Engineer: The target is a DUF192 domain-containing protein from Betaproteobacteria.

Target sequence: MKRLIHILLITFTSLVAMAQDGPQTNLPRIKLQAGMYQIDAQVAQTPEQRSIGLMYRAEMPTHEGMLFVFEQPSAQCFWMKNTLLPLTAAFVADDGTIVNLADMKPQTTDAHCSTKPVRFVLEMHQGWFAKKGFKAGTRLGGTPFKP

Starting minibinder sequence: DKTLEIALKKLDPFIYAREDSGAKYATMILDDEEMEVLQALLKFMKDKGLSPEEAYEVVKAAQ

Predicted complex (target, then binder):
Amino acid sequence: MKRLIHILLITFTSLVAMAQDGPQTNLPRIKLQAGMYQIDAQVAQTPEQRSIGLMYRAEMPTHEGMLFVFEQPSAQCFWMKNTLLPLTAAFVADDGTIVNLADMKPQTTDAHCSTKPVRFVLEMHQGWFAKKGFKAGTRLGGTPFKP
Amino acid sequence: DKTLEIALKKLDPFIYAREDSGAKYATMILDDEEMEVLQALLKFMKDKGLSPEEAYEVVKAAQ
Repeated sequence: MKRLIHILLITFTSLVAMAQDGPQTNLPRIKLQAGMYQIDAQVAQTPEQRSIGLMYRAEMPTHEGMLFVFEQPSAQCFWMKNTLLPLTAAFVADDGTIVNLADMKPQTTDAHCSTKPVRFVLEMHQGWFAKKGFKAGTRLGGTPFKP
Repeated sequence: DKTLEIALKKLDPFIYAREDSGAKYATMILDDEEMEVLQALLKFMKDKGLSPEEAYEVVKAAQ
């Protein structure tokens, strides 16, 4: 009886700890294009997926990112709560045009907002766009964007 | 002042998302005038080094 209680407590605490915090890493992927570069984006489409985003992620390959997809164009404000990686958010119009870019400091809660209503937000490693010469007005390619 | 009050109420979700939800974003359906208010508020926050809560209270008190 005492051994069963200890085993149950150990397994209960382990289960709770495993469910408490963790990166989401098993989202559908899509290929996007920026000039000659290809982006391998995980797609956050549901409210739950978008709410977690890249939180708790300790590393990510340089060519990978996350595309947040919303049902309708809206003002989108993003922040870096529980987010360890330095990121740049691209706020992207329906035709793939970058409306504005925001460099976001890890584990900060100041808001970074789209300057126009958008349905798409693409997070990449901070500096990814700037190093490749991409800026507001750059048009991204890929299936979710209108031709 | 009426448009400002409406815009301030719409900013409330991003304050909550910072405090309790763990959410990474807030979505606001804003018309063009409300969007301009948001941009002005964000610029004010940056220029003055204010948190959203501080800027919200300053703008609210100025009504």

Analyst: Every structure and binding outcome here is predicted rather than measured.

Engineer: What is the expected binding outcome of E19R, in the binder's first helix?

Analyst: Probably unchanged binding, so the starting design stays. The glutamate only grazes the target's K81. Arginine reverses the charge beside that lysine, but this design has no reliable pose to show how it is accommodated.

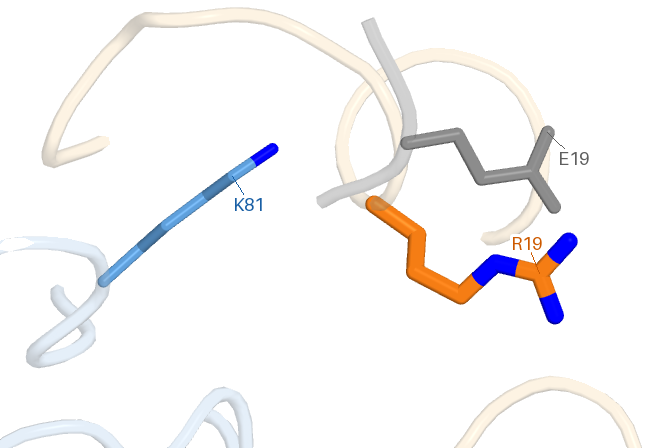
E19R beside the target's K81, with the old side chain in gray, the new one in orange and the target in blue. The close-ups each come from a single predicted structure, whose polar contacts are dashed; some don't hold up in repeat predictions, and the text doesn't count them.

Engineer: Do K24A and Y25G together raise binding?

Analyst: They don't; predicted binding falls, and neither is kept. The binder's K24, in a loop, forms a salt bridge with the target's E123 and hydrogen bonds to its T83 and W79 backbone. Next door on the binder's strand, Y25 rests against the target's R50, S51, F70 and F78. Stripping both side chains presumably removes much of this, but the new pose is uncertain and their effects can't be separated.

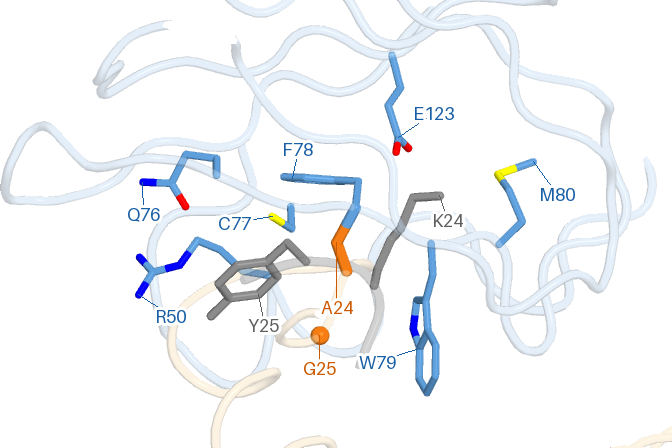
K24A and Y25G, with target residues including R50, F78, W79 and E123.

Engineer: In which direction does L30Y shift affinity?

Analyst: Downward; predicted affinity drops, so leucine stays. It sits in the loop after the binder's strand, touching the target's A75. Tyrosine may be too bulky or polar there, though no dependable pose shows this.

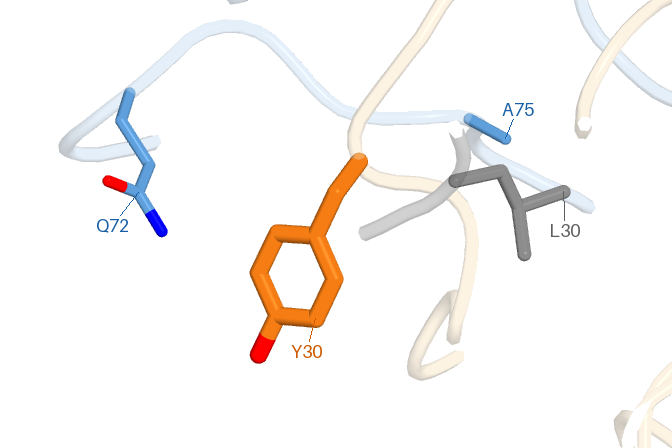
L30Y laid onto the earlier design's pose, near the target's Q72 and A75.

Engineer: How does D20S affect recognition of the target?

Analyst: Predicted recognition is essentially the same, and the replacement isn't kept. Neither aspartate nor serine makes lasting contact with the target from this spot in the binder's first helix, and removing the negative charge appears to do little.

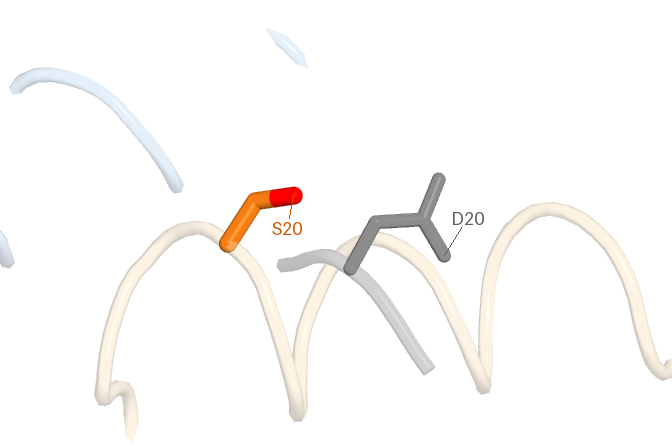
D20S, with no target residue close enough to be drawn.

Engineer: What outcome is expected from L42F?

Analyst: Probably diminished binding, so the starting design remains the best design so far. L42, in the binder's second helix, leans on the target's C113. A rigid aromatic ring may fit there less well than leucine, although the new pose is unresolved.

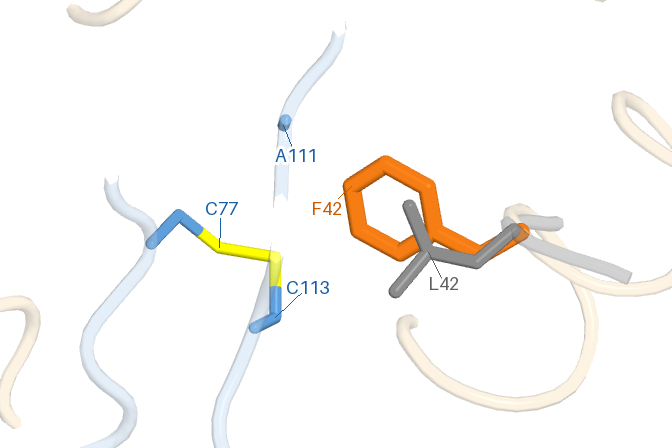
L42F overlaid on the earlier design's pose, with the target's C77, A111 and C113.

Engineer: Does Y25F raise binding?

Analyst: It doesn't; predicted binding is flat, and tyrosine stays. Removing the hydroxyl costs the hydrogen bond to the target's R50, but the ring still lies against R50, S51, F70 and F78. This suggests that the ring matters more than the hydroxyl.

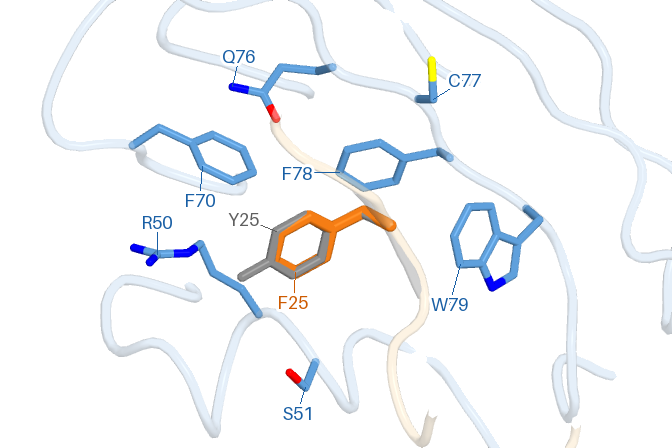
Y25F among target residues including R50, S51, F70 and F78.

Engineer: Which way does affinity move with F14I and T27L together?

Analyst: Downward in the prediction, so both are dropped. F14, in the binder's first helix, contacts the target's W79 and A111, while T27 on the binder's strand hydrogen bonds to the target's Q76. Isoleucine lacks the ring and leucine lacks the hydroxyl. Either loss could matter, and there is no trustworthy pose to inspect.

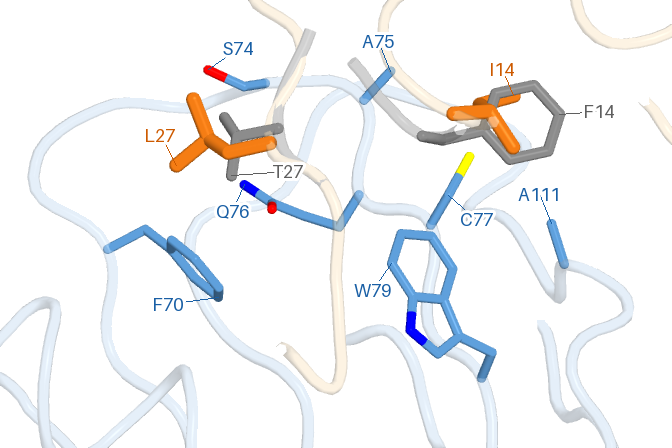
F14I and T27L laid onto the earlier design's pose, with target residues including Q76, W79 and A111.

Engineer: What does A17W do to recognition?

Analyst: Predicted recognition improves, making this the best design so far. From the binder's first helix, alanine reaches only the target's W79, whereas tryptophan spreads over C77, F78, W79 and A111. Its broad ring probably buries more of this hydrophobic patch. Other contacts shift too: the binder's K24 settles against the target's S51, and the binder's A26 loses touch with W79.

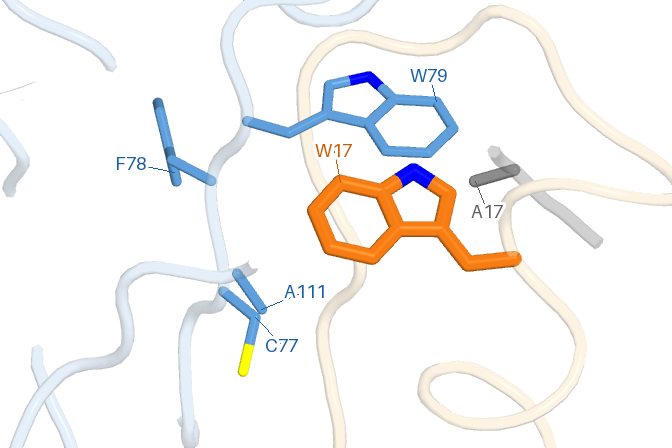
A17W with the target's C77, F78, W79 and A111.

Engineer: With W17 in place, what is the expected outcome of F14E?

Analyst: Probably greatly diminished binding, so phenylalanine stays. Its ring now lies against the target's C77, A111 and C113. The new pose is uncertain, but glutamate would bring a charge to a largely nonpolar patch, where shedding its water is likely costly.

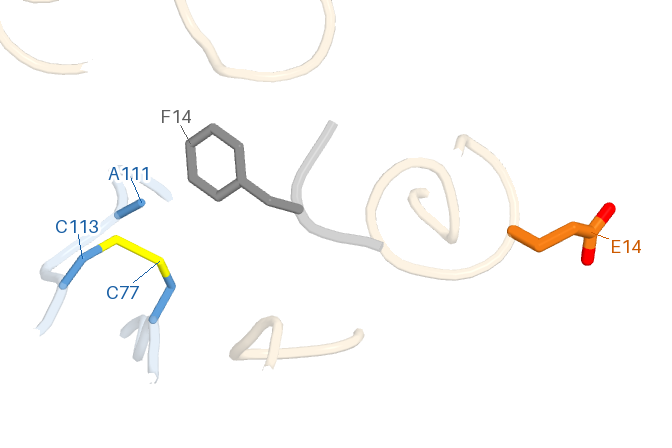
F14E overlaid on the earlier design's pose, beside the target's C77, A111 and C113.

Engineer: Does A26V raise binding?

Analyst: It does in the prediction, and this becomes the best design so far. Both residues pair their backbone with that of the target's C77. Meanwhile the binder's T27 regains close contact with the target's Q76 and loses a hydrogen bond to its A75 backbone. Valine adds no contact itself, so its preference for strand conformations may be what helps.

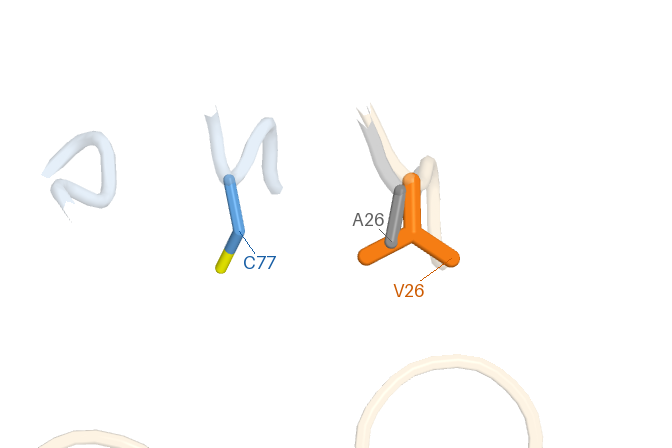
A26V next to the target's C77.

Engineer: With V26 carried forward, in which direction does W17A shift affinity?

Analyst: Downward; modelled affinity drops, and tryptophan stays. Alanine holds none of the ring's contacts with the target's C77, F78, W79 and A111. The binder's V26 now touches W79, apparently without making up the loss.

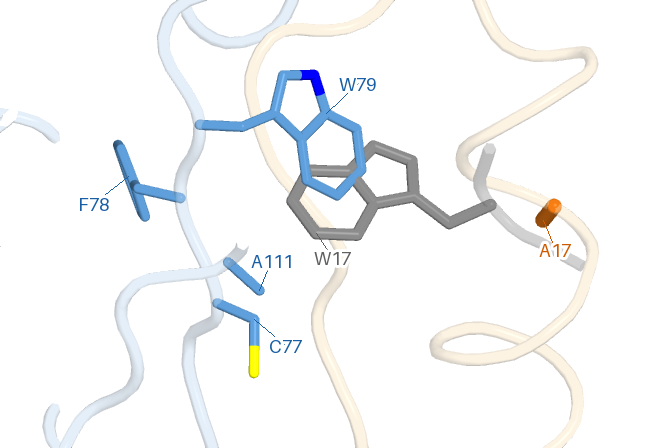
W17A beside the target's C77, F78, W79 and A111.

Engineer: How does W17V affect recognition?

Analyst: Predicted recognition suffers, so this design is set aside. Valine is hydrophobic, yet it makes no stable target contact, and the binder's K24 also sits less snugly against the target's S51. The position seems to need reach as well as hydrophobicity.

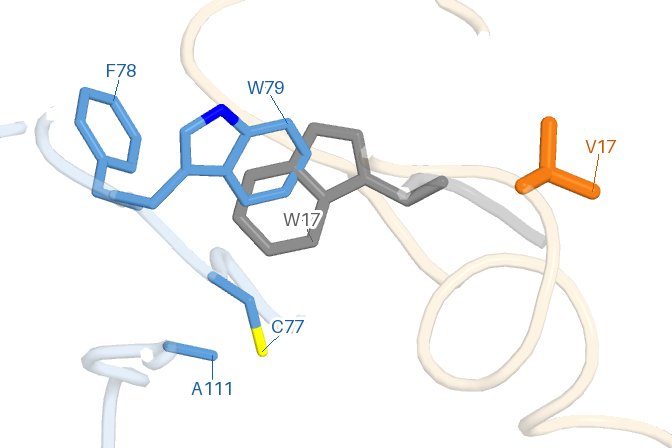
W17V near the target's C77, F78, W79 and A111.

Engineer: What outcome is expected from R18M with T27L?

Analyst: Probably much weaker binding, so neither is kept. R18, in the binder's first helix, lies against the target's W79 and hydrogen bonds to its T109 backbone, while the binder's T27 bonds to the target's Q76. Nonpolar replacements would forfeit those hydrogen bonds, but no reliable pose emerges. T27L has appeared only in pairs, so its share is unknown.

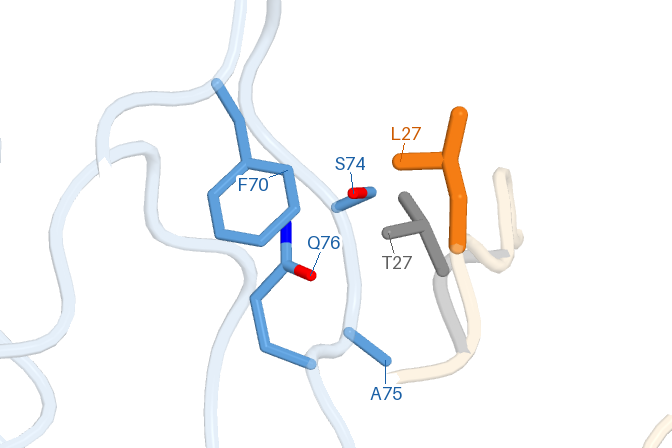
T27L with the target's F70, S74, A75 and Q76.

Engineer: Does W17S raise binding?

Analyst: It doesn't; predicted binding falls, and W17 remains. Small, polar serine loses the target patch from C77 to W79, along with A111. As with alanine and valine, the binder's V26 picks up W79, which seems a poor substitute for the large ring.

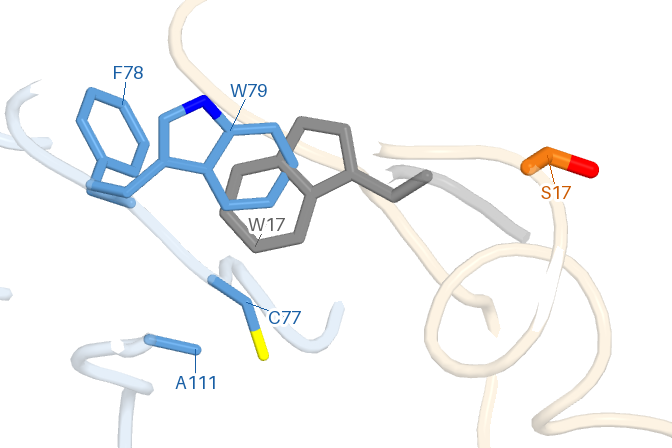
W17S alongside the target's C77, F78, W79 and A111.

Engineer: Which way does K24D move affinity?

Analyst: Sharply downward in the prediction, so lysine stays. Its long chain runs along the target's S51, M55, F68 and F78, and its charge pairs with E123. Aspartate keeps the M55 contact and backbone pairing with W79, and finds hydrogen bonds to the target's N82 backbone and T83. However, it loses the salt bridge and both phenylalanines, and the binder's W17 slips off the target's C77 and F78. Length and positive charge probably both matter.

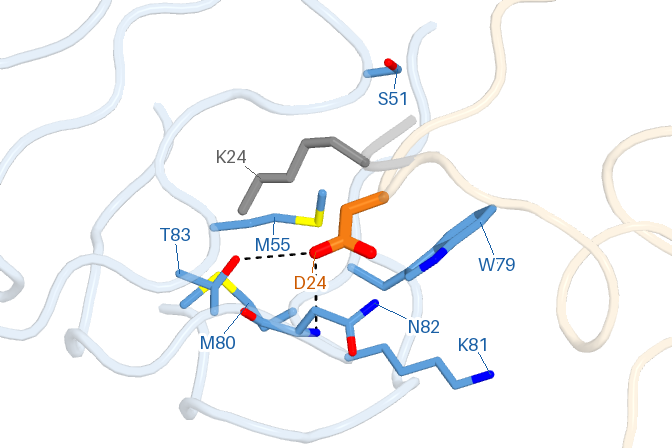
K24D among target residues including M55, W79, N82 and T83.

Engineer: What do K24G and M35R together do to recognition?

Analyst: Predicted recognition suffers badly, and both are dropped. Glycine has no side chain to reach the target's E123. Arginine puts a charge in the binder's second helix, where methionine rests against the target's A75, T115 and K116, and might be repelled by that lysine. With both changed and the pose unresolved, neither can be singled out.

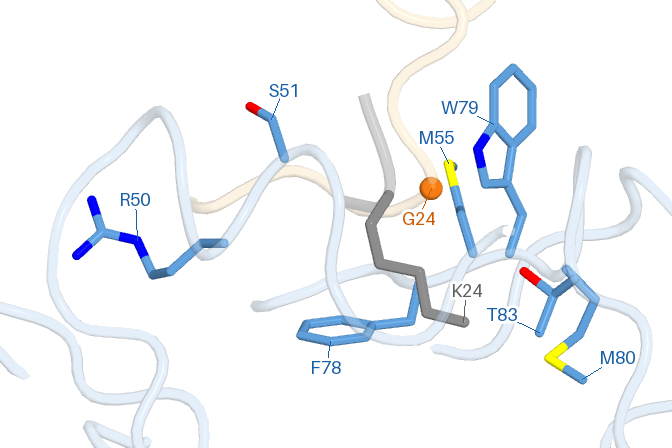
K24G laid onto the earlier design's pose, with target residues including S51, M55, F78 and W79.

Engineer: What is the expected outcome of D20K?

Analyst: Probably greatly improved binding, making this the best design so far. Neither residue touches the target consistently. Elsewhere, the binder's F14 gains contact with the target's C113 and its K24 bonds to the target's T83, while the binder's R18 and I29 lose links to the target's T109 and Q72, respectively. Those shifts don't explain so large a gain. Since serine changes little in the starting design, lysine's positive charge or greater helix preference may be responsible.

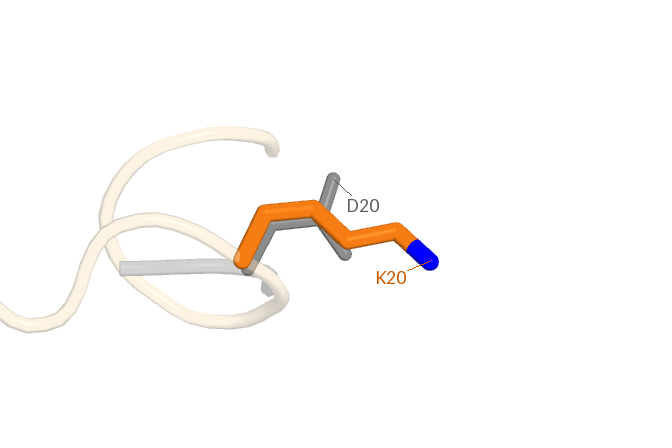
D20K, with no target residue near enough to be shown.

Engineer: Added to that design, do K10I and P13K raise binding?

Analyst: They do, by a large predicted margin, and both are kept. Neither position in the binder's first helix makes lasting target contact, before or after. The binder's L38 takes over from F14 at the target's C113, while the binder's K24 and M35 ease away from the target's S51 and P117, respectively. The contacts offer no clear explanation. Removing proline might steady the helix, or isoleucine might improve the binder's own packing, but neither replacement is isolated.

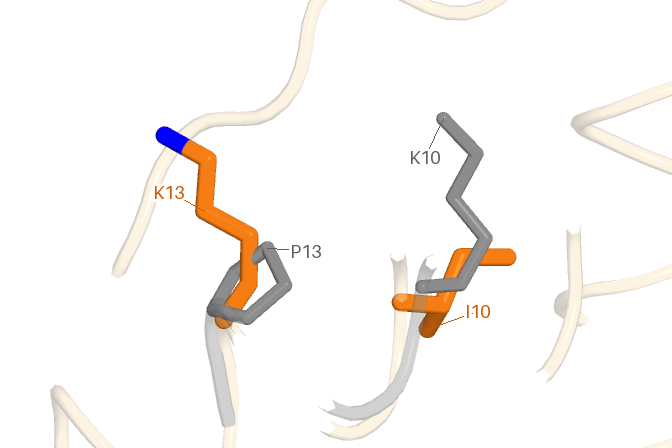
K10I and P13K, with no target residue close enough to be drawn.

Engineer: Which design is best overall?

Analyst: That one, carrying K10I, P13K, A17W, D20K and A26V. It is predicted to bind far better than the start, with a confidently modelled interface.

Final sequence: DKTLEIALKILDKFIYWREKSGAKYVTMILDDEEMEVLQALLKFMKDKGLSPEEAYEVVKAAQ

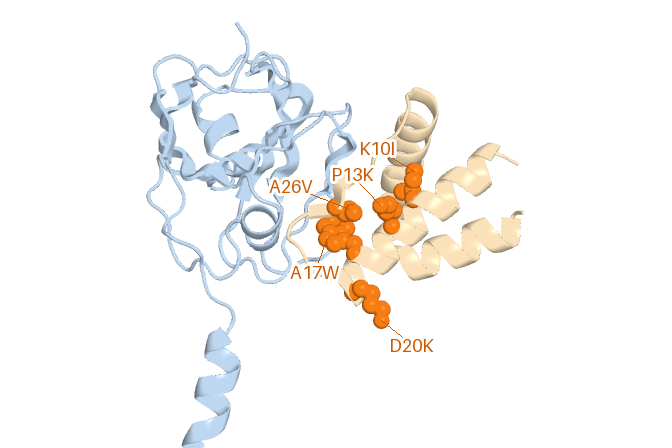
The whole final complex, with the target in pale blue, the binder in pale orange and side chains that differ from the start as orange spheres.

Engineer: What does this target want from a binder?

Analyst: The predictions favor a binder strand whose V26 and M28 pair backbones with the target's C77 and A75. Just before it, binder position 24 suits a long, positive side chain that passes the target's F68 and F78 to reach E123. Binder position 25 accepts either tyrosine or phenylalanine, and position 17 favors tryptophan across the target's C77, F78, W79 and A111. Away from direct contact, the binder's first helix does better with K20 and with I10 and K13 together.

On the binder, the predictions disfavor acidic residues at 14 and 24, small residues at 17, tyrosine at 30 and phenylalanine at 42. They also support keeping R18, T27 and M35, though that evidence comes only from paired replacements.